# A nanobody against a Lactobacillus DDE-type integrase

## The starting interface

The starting design is a nanobody of 114 residues that sits against a largely helical face of a DDE-type integrase/transposase/recombinase from Lactobacillus. The target sequence may represent a single domain of that protein.

Target sequence: VGKVADNLLQQHFDEERPYHVLHTDITEYALTNGKKVYISPVADEASLEIPACTASYSPDMELVLGMLDELETKLPAYSHPVIHSDQGSQYQSPTYQARLKEMELVQSMS

Starting nanobody: QVQLQESGGGLVQAGGSLRLSCAASGSISSAKAVGWYRQAPGKQREFVAISYSGRLFYAGSVKGRFTISRDNAKNTVYLQMNSLEPEDTAVYYCNVERGSTNYWGQGTQVTVSA

The predicted pose of the binder on its target:
Amino acid sequence: VGKVADNLLQQHFDEERPYHVLHTDITEYALTNGKKVYISPVADEASLEIPACTASYSPDMELVLGMLDELETKLPAYSHPVIHSDQGSQYQSPTYQARLKEMELVQSMS
Amino acid sequence: QVQLQESGGGLVQAGGSLRLSCAASGSISSAKAVGWYRQAPGKQREFVAISYSGRLFYAGSVKGRFTISRDNAKNTVYLQMNSLEPEDTAVYYCNVERGSTNYWGQGTQVTVSA
Repeated sequence: VGKVADNLLQQHFDEERPYHVLHTDITEYALTNGKKVYISPVADEASLEIPACTASYSPDMELVLGMLDELETKLPAYSHPVIHSDQGSQYQSPTYQARLKEMELVQSMS
Repeated sequence: QVQLQESGGGLVQAGGSLRLSCAASGSISSAKAVGWYRQAPGKQREFVAISYSGRLFYAGSVKGRFTISRDNAKNTVYLQMNSLEPEDTAVYYCNVERGSTNYWGQGTQVTVSA
């Protein structure tokens, strides 16, 4: 099933077309003043672009929901990409998962 | 620790209305997210409605018919269900997210007859 789907996409579609597979994570950076900032980027696998990226001093739901809100403004019409992340607690949140369903994104976790 | 108890379920004819209540044993004023989920026989639990810091999310199948609300003074979450259809038949669960912790109720049965 998966092999047939991949082949059909590569042969008949722009499989490298942006907004088919997205990757997201939360990255922590230490600032020179000792505070930490958390970055939530989402990257498009095909184009290597980062259509959305949010930052916060707290790795909370606002961080990832804000990233999704920005992403929504950039998604092409009728795009329903897979969004892949690790199993971080934010991505396991019912609120995050409900937002993905509202946006018709398909969740994938490692 | 928060304990949740749903009430207000029952049998109703298609086109009817029900109001579900979810009483919390502790304060929910600090919880940014409250929600309702449902599980029909033989199906996975699915999202129905969530309020996150006043921002409302609804499943497409219930949008325009269901309304989530909450009363922090009464530590209660509500789901007003109008124009009920047989496919709304399910056990409805209340959820409160507090930090990274999720609290779930025991569920209340809603049955919608044709």

Residues are numbered sequentially along each chain, without an antibody numbering scheme. All structures here are computed, and every change in binding is a model's judgment of the interface, not a measurement.

The binder's CDR2 loop spans the target helices that carry Met61 to Asp69 and Pro94 to Glu102. CDR1 reaches the target's Glu62, CDR3 meets its Ser93 to Thr95, and the binder's framework residue Phe47 rests on the target's Ala98. Each mutant is compared with the baseline, the best design up to that point.

## CDR2 and CDR3 around the target's Thr95

The first mutant has arginine in place of the binder's Tyr52, which lies against the target's Met61, Glu62, Leu65 and Thr95 and hydrogen-bonds to Glu62. The mutation is predicted to destabilize the complex severely, and no reliable binding mode emerges. Although arginine could pair with Glu62, its charged tip probably suits the greasy surface of Met61 and Leu65 poorly.

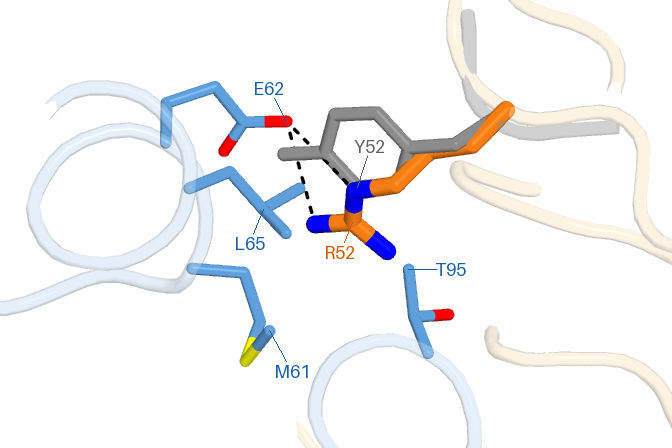
Arginine in place of Tyr52 near the target's Met61, Glu62, Leu65 and Thr95, with the old side chain gray, the new one orange and target residues blue. The close-ups each come from a single predicted structure, whose polar contacts are dashed; some don't hold up in repeat predictions, and the text doesn't count them.

Serine in place of the binder's Asn95 alters a CDR3 residue that only grazes the target's Pro94. The prediction is essentially unchanged. Serine makes no lasting contact, which suggests that the asparagine contributes little. The baseline keeps Asn95.

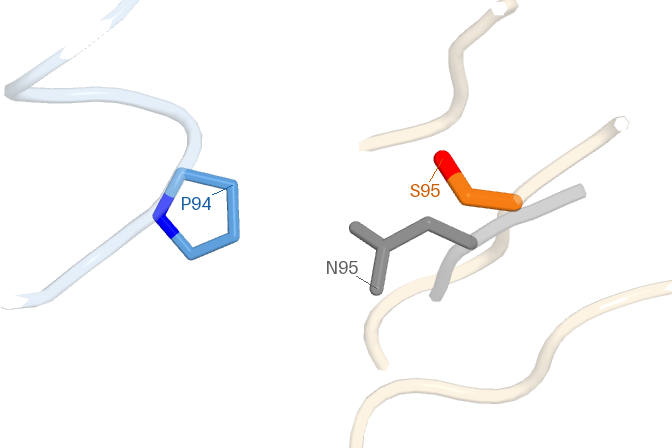
Serine in place of the binder's Asn95, beside the target's Pro94.

Nearby, the binder's Glu97 hydrogen-bonds to the target's Ser93 and Thr95. With arginine in place of Glu97, the design comes out far behind in the prediction and has no dependable pose. A carboxylate accepts hydrogen bonds from hydroxyl groups, whereas arginine is a longer, positively charged donor and probably cannot fill that role.

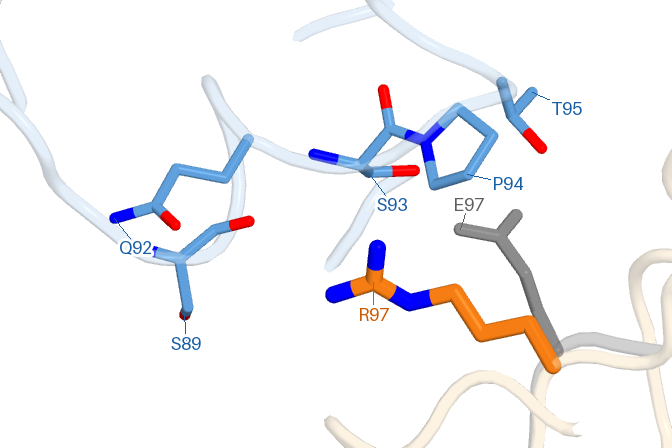
Arginine in place of Glu97, overlaid on the baseline pose near the target's Ser93, Pro94 and Thr95.

## CDR2 between Glu62 and Ala98 of the target

Methionine in place of the binder's Tyr52 replaces the ring that covers the target's Met61, Glu62, Leu65 and Thr95, along with the hydroxyl that bonds to Glu62. This mutant comes out level in the prediction and is not retained. Methionine still covers Met61, Glu62 and Leu65, while the binder's Ala33 and Ile50 take up contact with Thr95. The salt bridge to Glu62 passes from the binder's Lys32 to its Arg55. A sizable, uncharged side chain seems to be enough here, given some adjustment by its neighbors.

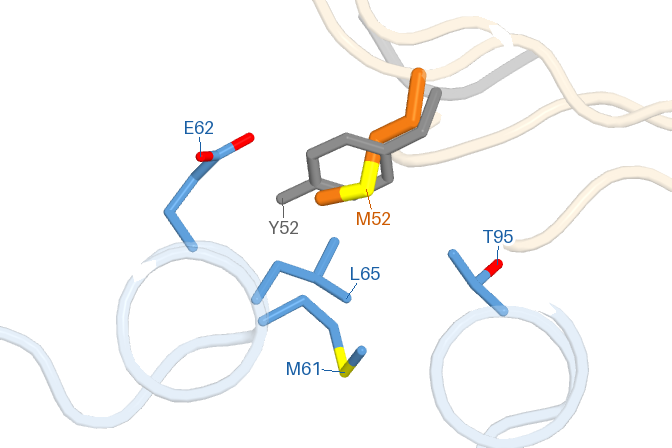
Methionine in place of Tyr52, with the target's Met61, Glu62, Leu65 and Thr95.

The binder's Ser53 lies at the fringe of the target's Glu62. Tyrosine in place of Ser53 brings a clear predicted loss. The ring does settle against Glu62, so the added contact is no benefit in itself. A rigid aromatic group may be awkward beside a carboxylate that otherwise faces water and polar partners.

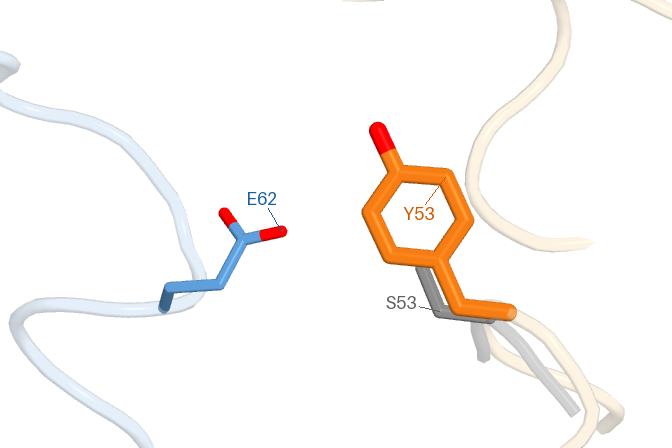
Tyrosine in place of Ser53, next to the target's Glu62.

Leucine in place of Ser53 puts an aliphatic group at the same marginal contact. The predicted stability hardly moves. Leucine only brushes Glu62, as serine does, and perhaps is tolerated because it stays out of the way. Serine remains.

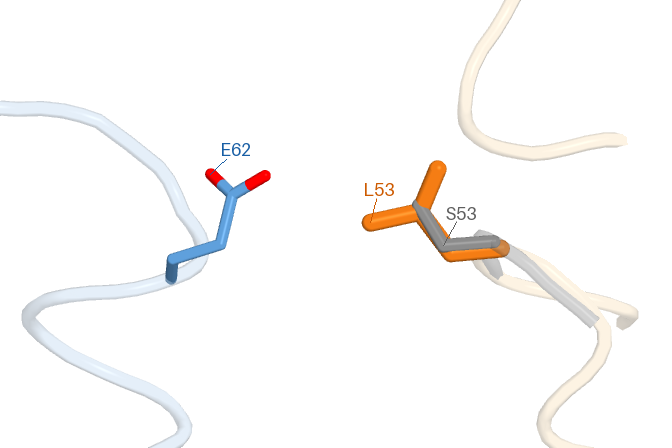
Leucine in place of Ser53, next to the target's Glu62.

The binder's Ile50 rests on the target's Ala98. Tryptophan in place of Ile50 is predicted to destabilize the complex greatly, leaving the nanobody without a well-defined position. The surfaces approach closely over the small alanine, and there is probably no room for an indole ring.

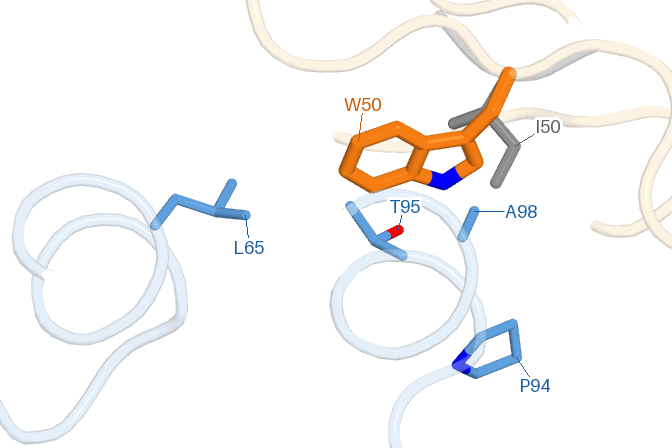
Tryptophan in place of Ile50, overlaid on the baseline pose among the target's Leu65, Pro94, Thr95 and Ala98.

## CDR3 at the target's Pro94

Valine in place of the binder's Asn102 changes a residue that leans on the target's Pro94. The mutant comes out clearly ahead in the prediction and becomes the baseline. Valine keeps the proline contact, the binder's Ile50 now meets the target's Thr95, and the binder's Glu97 adds a hydrogen bond to the Thr95 backbone. A nonpolar side chain is a natural partner for a proline ring, and it may help seat the neighboring polar contacts.

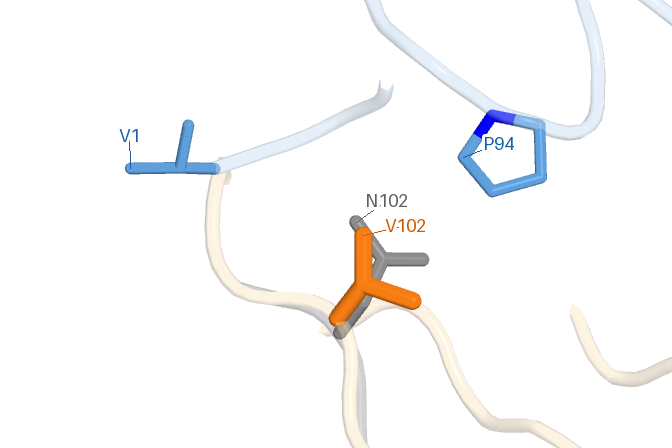
Valine in place of the binder's Asn102, with the target's Val1 and Pro94.

Alanine in place of the binder's Ser100 removes a hydroxyl that skims the target's Val1 and Ser89. There is neither a predicted gain nor a loss to speak of, and the baseline stands. Alanine is just as peripheral, and added contact between the binder's Ile50 and the target's Ala98 makes no evident difference.

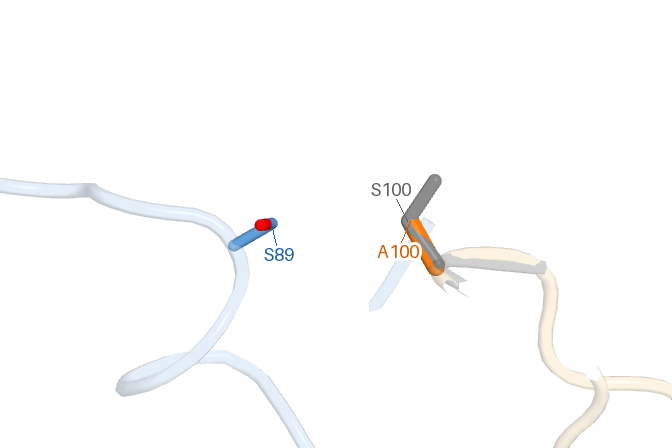
Alanine in place of Ser100, near the target's Ser89.

In this baseline, the binder's Glu97 lies against the target's Pro94 and hydrogen-bonds to Ser93 and Thr95, including the Thr95 backbone. Lysine in place of Glu97 gives a large predicted loss, with no trustworthy pose. The first turn of a helix exposes backbone NH groups that favor an acceptor, and lysine, like arginine, offers none.

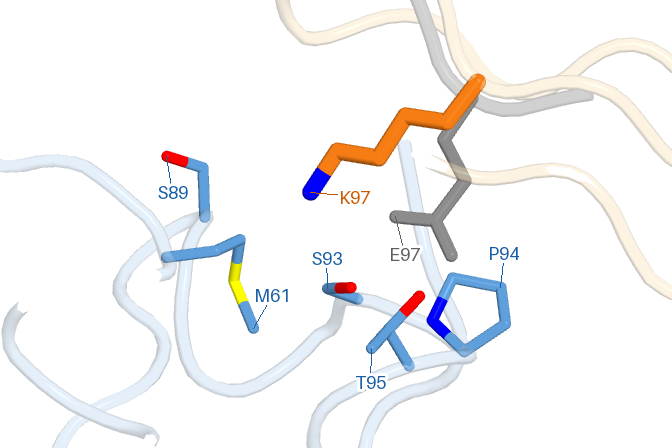
Lysine in place of Glu97, overlaid on the baseline pose near the target's Met61, Ser93, Pro94 and Thr95.

Leucine in place of Glu97 presents an uncharged group of similar size to the same Ser93 to Thr95 segment. It too falls far behind in the prediction, and its placement is uncertain. Avoiding positive charge is therefore not enough. The likeliest common cause at this position is loss of the carboxylate and its hydrogen bonds.

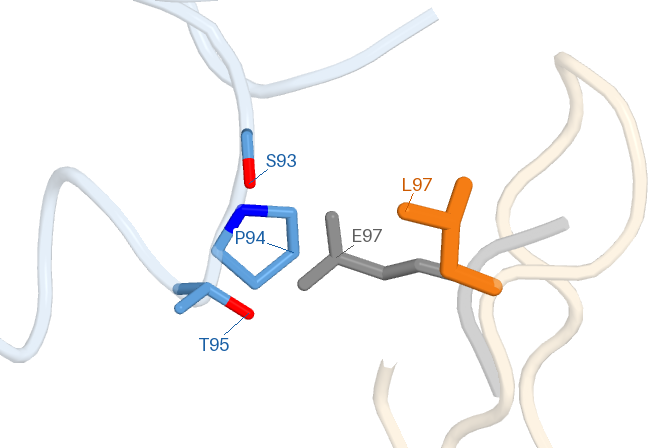
Leucine in place of Glu97, overlaid on the baseline pose beside the target's Ser93, Pro94 and Thr95.

## The target helix from Met61 to Asp69

The binder's Arg55 forms a salt bridge with the target's Asp69 but also sits near the like charge of the target's Arg99. Leucine in place of Arg55 is predicted to destabilize the complex sharply, and the model finds no convincing arrangement. The salt bridge apparently matters more than any repulsion that the mutation relieves.

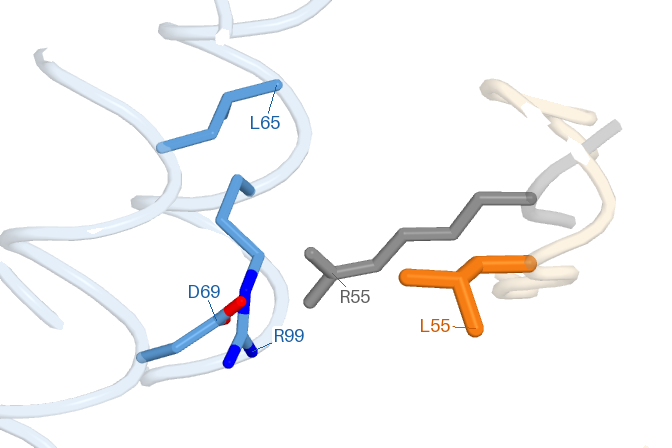
Leucine in place of Arg55, with the target's Leu65, Asp69 and Arg99.

In CDR1, the binder's Lys32 forms a salt bridge with the target's Glu62. Tyrosine in place of Lys32 is predicted to stabilize the complex substantially, and this mutant, which also carries Val102, becomes the baseline. The new ring lies on the target's Met61 and Leu65. The binder's Tyr52 gives up Met61 and its hydrogen bond to Glu62, and now bonds to the target's Asp69 and Arg99. The binder's Ala33 gains contact with the target's Thr95 and its Phe47 with the target's Glu102, while its Ile50 shifts from Thr95 to Ala98. Covering a hydrophobic patch, together with this resettling, seems to be worth more than a salt bridge exposed to water.

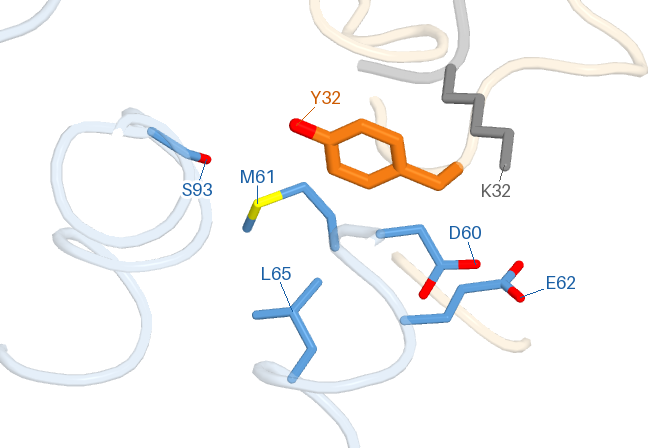
Tyrosine in place of Lys32, with the target's Met61, Glu62 and Leu65.

## CDR2 around Arg99 and Glu102 of the target

The binder's Tyr52 now nestles among the target's Leu65, Asp69, Thr95 and Arg99, hydrogen-bonding to Asp69 and Arg99. Glycine in place of Tyr52 produces a steep predicted loss. Glycine holds no steady contact, and the surrounding binder residues rearrange. Tyr32 leaves the target's Leu65, Ile50 trades Arg99 for Thr95, and Arg55 moves onto Leu65 and swaps its salt bridge with Glu72 for one with Glu62. The tyrosine probably both fills the space and keeps its neighbors in position.

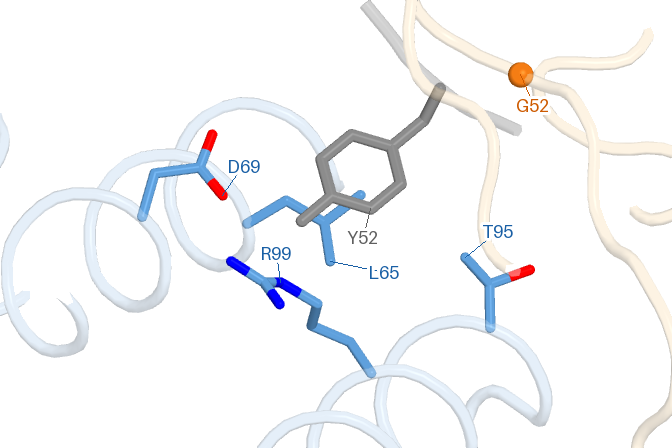
Glycine in place of Tyr52, with the target's Leu65, Asp69, Thr95 and Arg99.

Glutamine in place of Tyr52 offers a polar side chain to the same group of target residues. The design comes out plainly behind in the prediction, though less so than with glycine. Glutamine retains contact with Leu65 and a hydrogen bond to Arg99, but lacks the contacts with Asp69 and Thr95. Together with methionine's result on the earlier baseline, this suggests a need for largely nonpolar bulk.

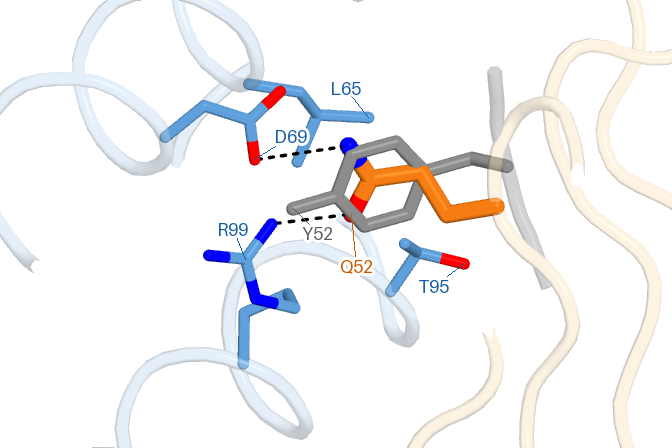
Glutamine in place of Tyr52, with the target's Leu65, Asp69, Thr95 and Arg99.

Asparagine in place of the binder's Tyr58 changes a residue that is scarcely in contact with the target's Glu102. The prediction shows no real difference, and the mutation is set aside. Asparagine is equally remote, so the ring seems to add little to the interface.

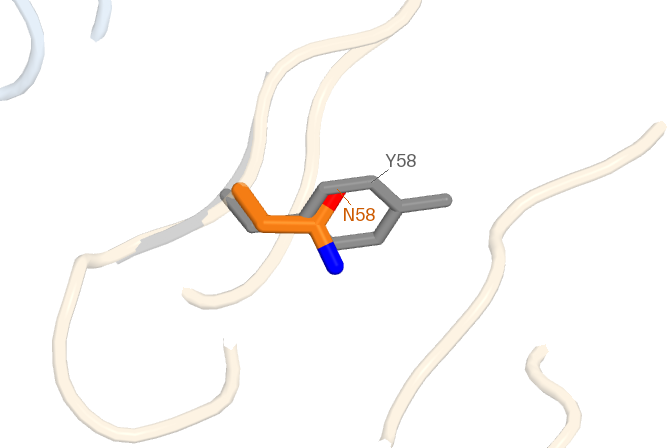
Asparagine in place of Tyr58, with no target residue close enough to be drawn.

Glutamate in place of Tyr58 brings a negative charge to that same glancing contact. The mutant is predicted to be about as stable as the baseline, which keeps its tyrosine. Glutamate stays at the margin, probably too distant for much repulsion, and a new salt bridge between the binder's Lys63 and the target's Glu102 yields no net benefit.

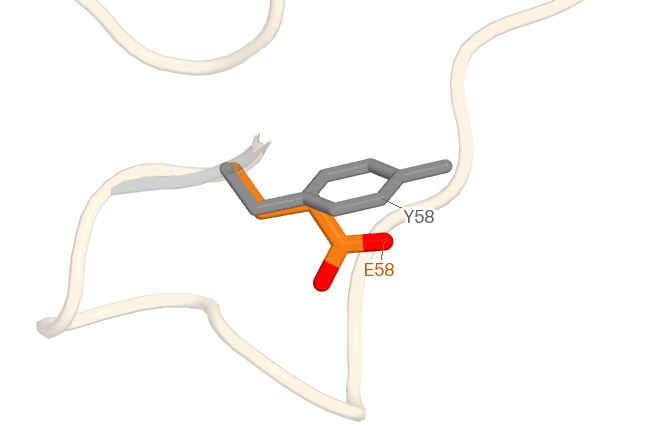
Glutamate in place of Tyr58, with no target residue near enough to appear.

Valine in place of the binder's Ile50 trims a single carbon from a side chain that presses on the target's Ala98 and Arg99. The result is a large predicted loss. Valine only just reaches the target's Thr95 and Ala98, and the binder's Tyr52 loses its packing against Asp69 and all its hold on Arg99. Since tryptophan also fares badly, the position appears to demand a close fit in size.

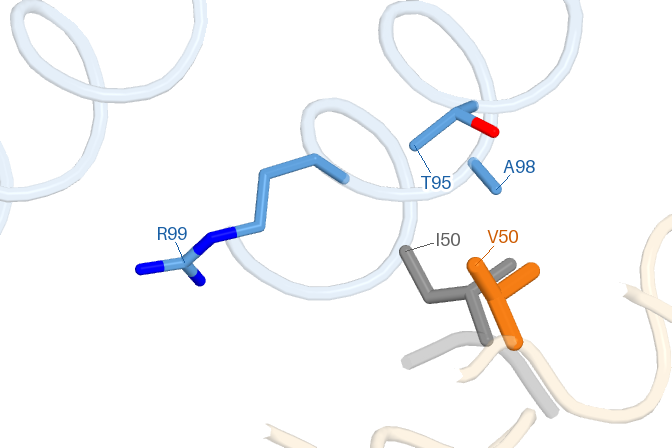
Valine in place of Ile50, with the target's Thr95, Ala98 and Arg99.

The binder's Phe57 lies across the target's Arg99 and Glu102. Leucine in place of Phe57 leaves the design far behind in the prediction. Leucine touches both residues and Ala98 as well, but other binder contacts slip. Phe47 loses the target's Glu102, Ile50 moves from Arg99 to Thr95, and Tyr52 loses its hydrogen bond to Asp69. A flat aromatic face may suit these long, charged side chains better than a branched one, and so steady the surrounding contacts.

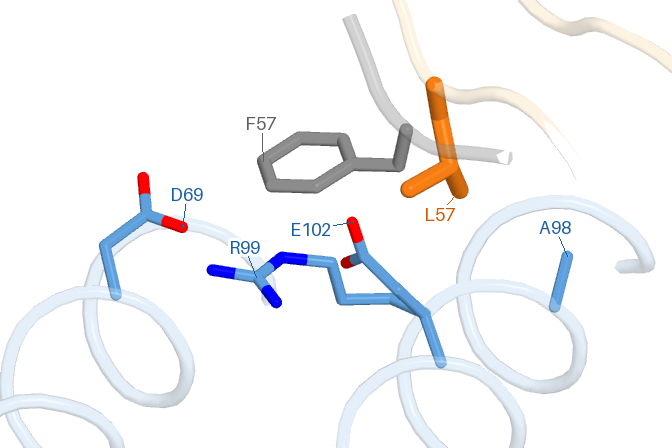
Leucine in place of Phe57, with the target's Asp69, Ala98, Arg99 and Glu102.

## The interface as a whole

The best design has tyrosine in place of Lys32 and valine in place of Asn102. It comes out far ahead of the starting nanobody in the prediction, and its interface is modelled with confidence.

Final nanobody: QVQLQESGGGLVQAGGSLRLSCAASGSISSAYAVGWYRQAPGKQREFVAISYSGRLFYAGSVKGRFTISRDNAKNTVYLQMNSLEPEDTAVYYCNVERGSTVYWGQGTQVTVSA

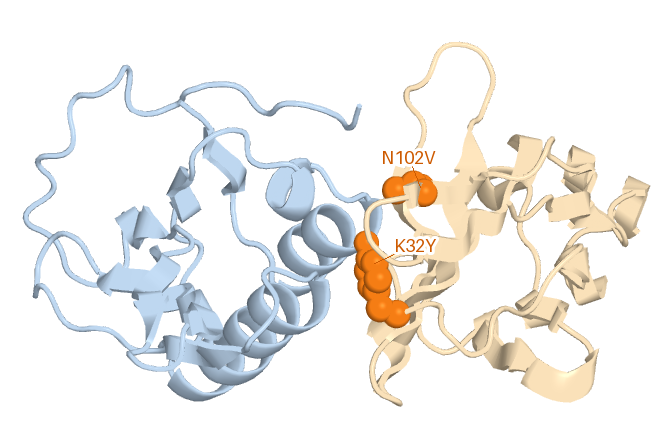
The whole final complex, with the target pale blue, the binder pale orange and the side chains of Tyr32 and Val102 as orange spheres.

The predictions favor nonpolar cover for the target's exposed hydrophobic spots: an aromatic ring at binder position 32 over Met61 and Leu65, and valine at binder position 102 against Pro94. The binder's framework residues Tyr37 and Trp104 also flank that proline, although neither is varied here.

In CDR2, the predictions favor close-fitting bulk. Isoleucine suits position 50 over the target's Ala98, phenylalanine suits position 57 across its Arg99 and Glu102, and tyrosine suits position 52 between the helices, with methionine tolerated there in the starting design. The favored charged anchors are the binder's Glu97, accepting hydrogen bonds from the target's Ser93 and Thr95, and its Arg55, paired with the target's Asp69 and Glu72.

Binder positions 58, 95 and 100 appear indifferent to the mutations tried, and position 53 accepts leucine but not tyrosine. The predictions argue against removing either charged anchor, resizing Ile50, giving up the ring of Phe57, or putting a tiny, strongly polar or positively charged residue at position 52.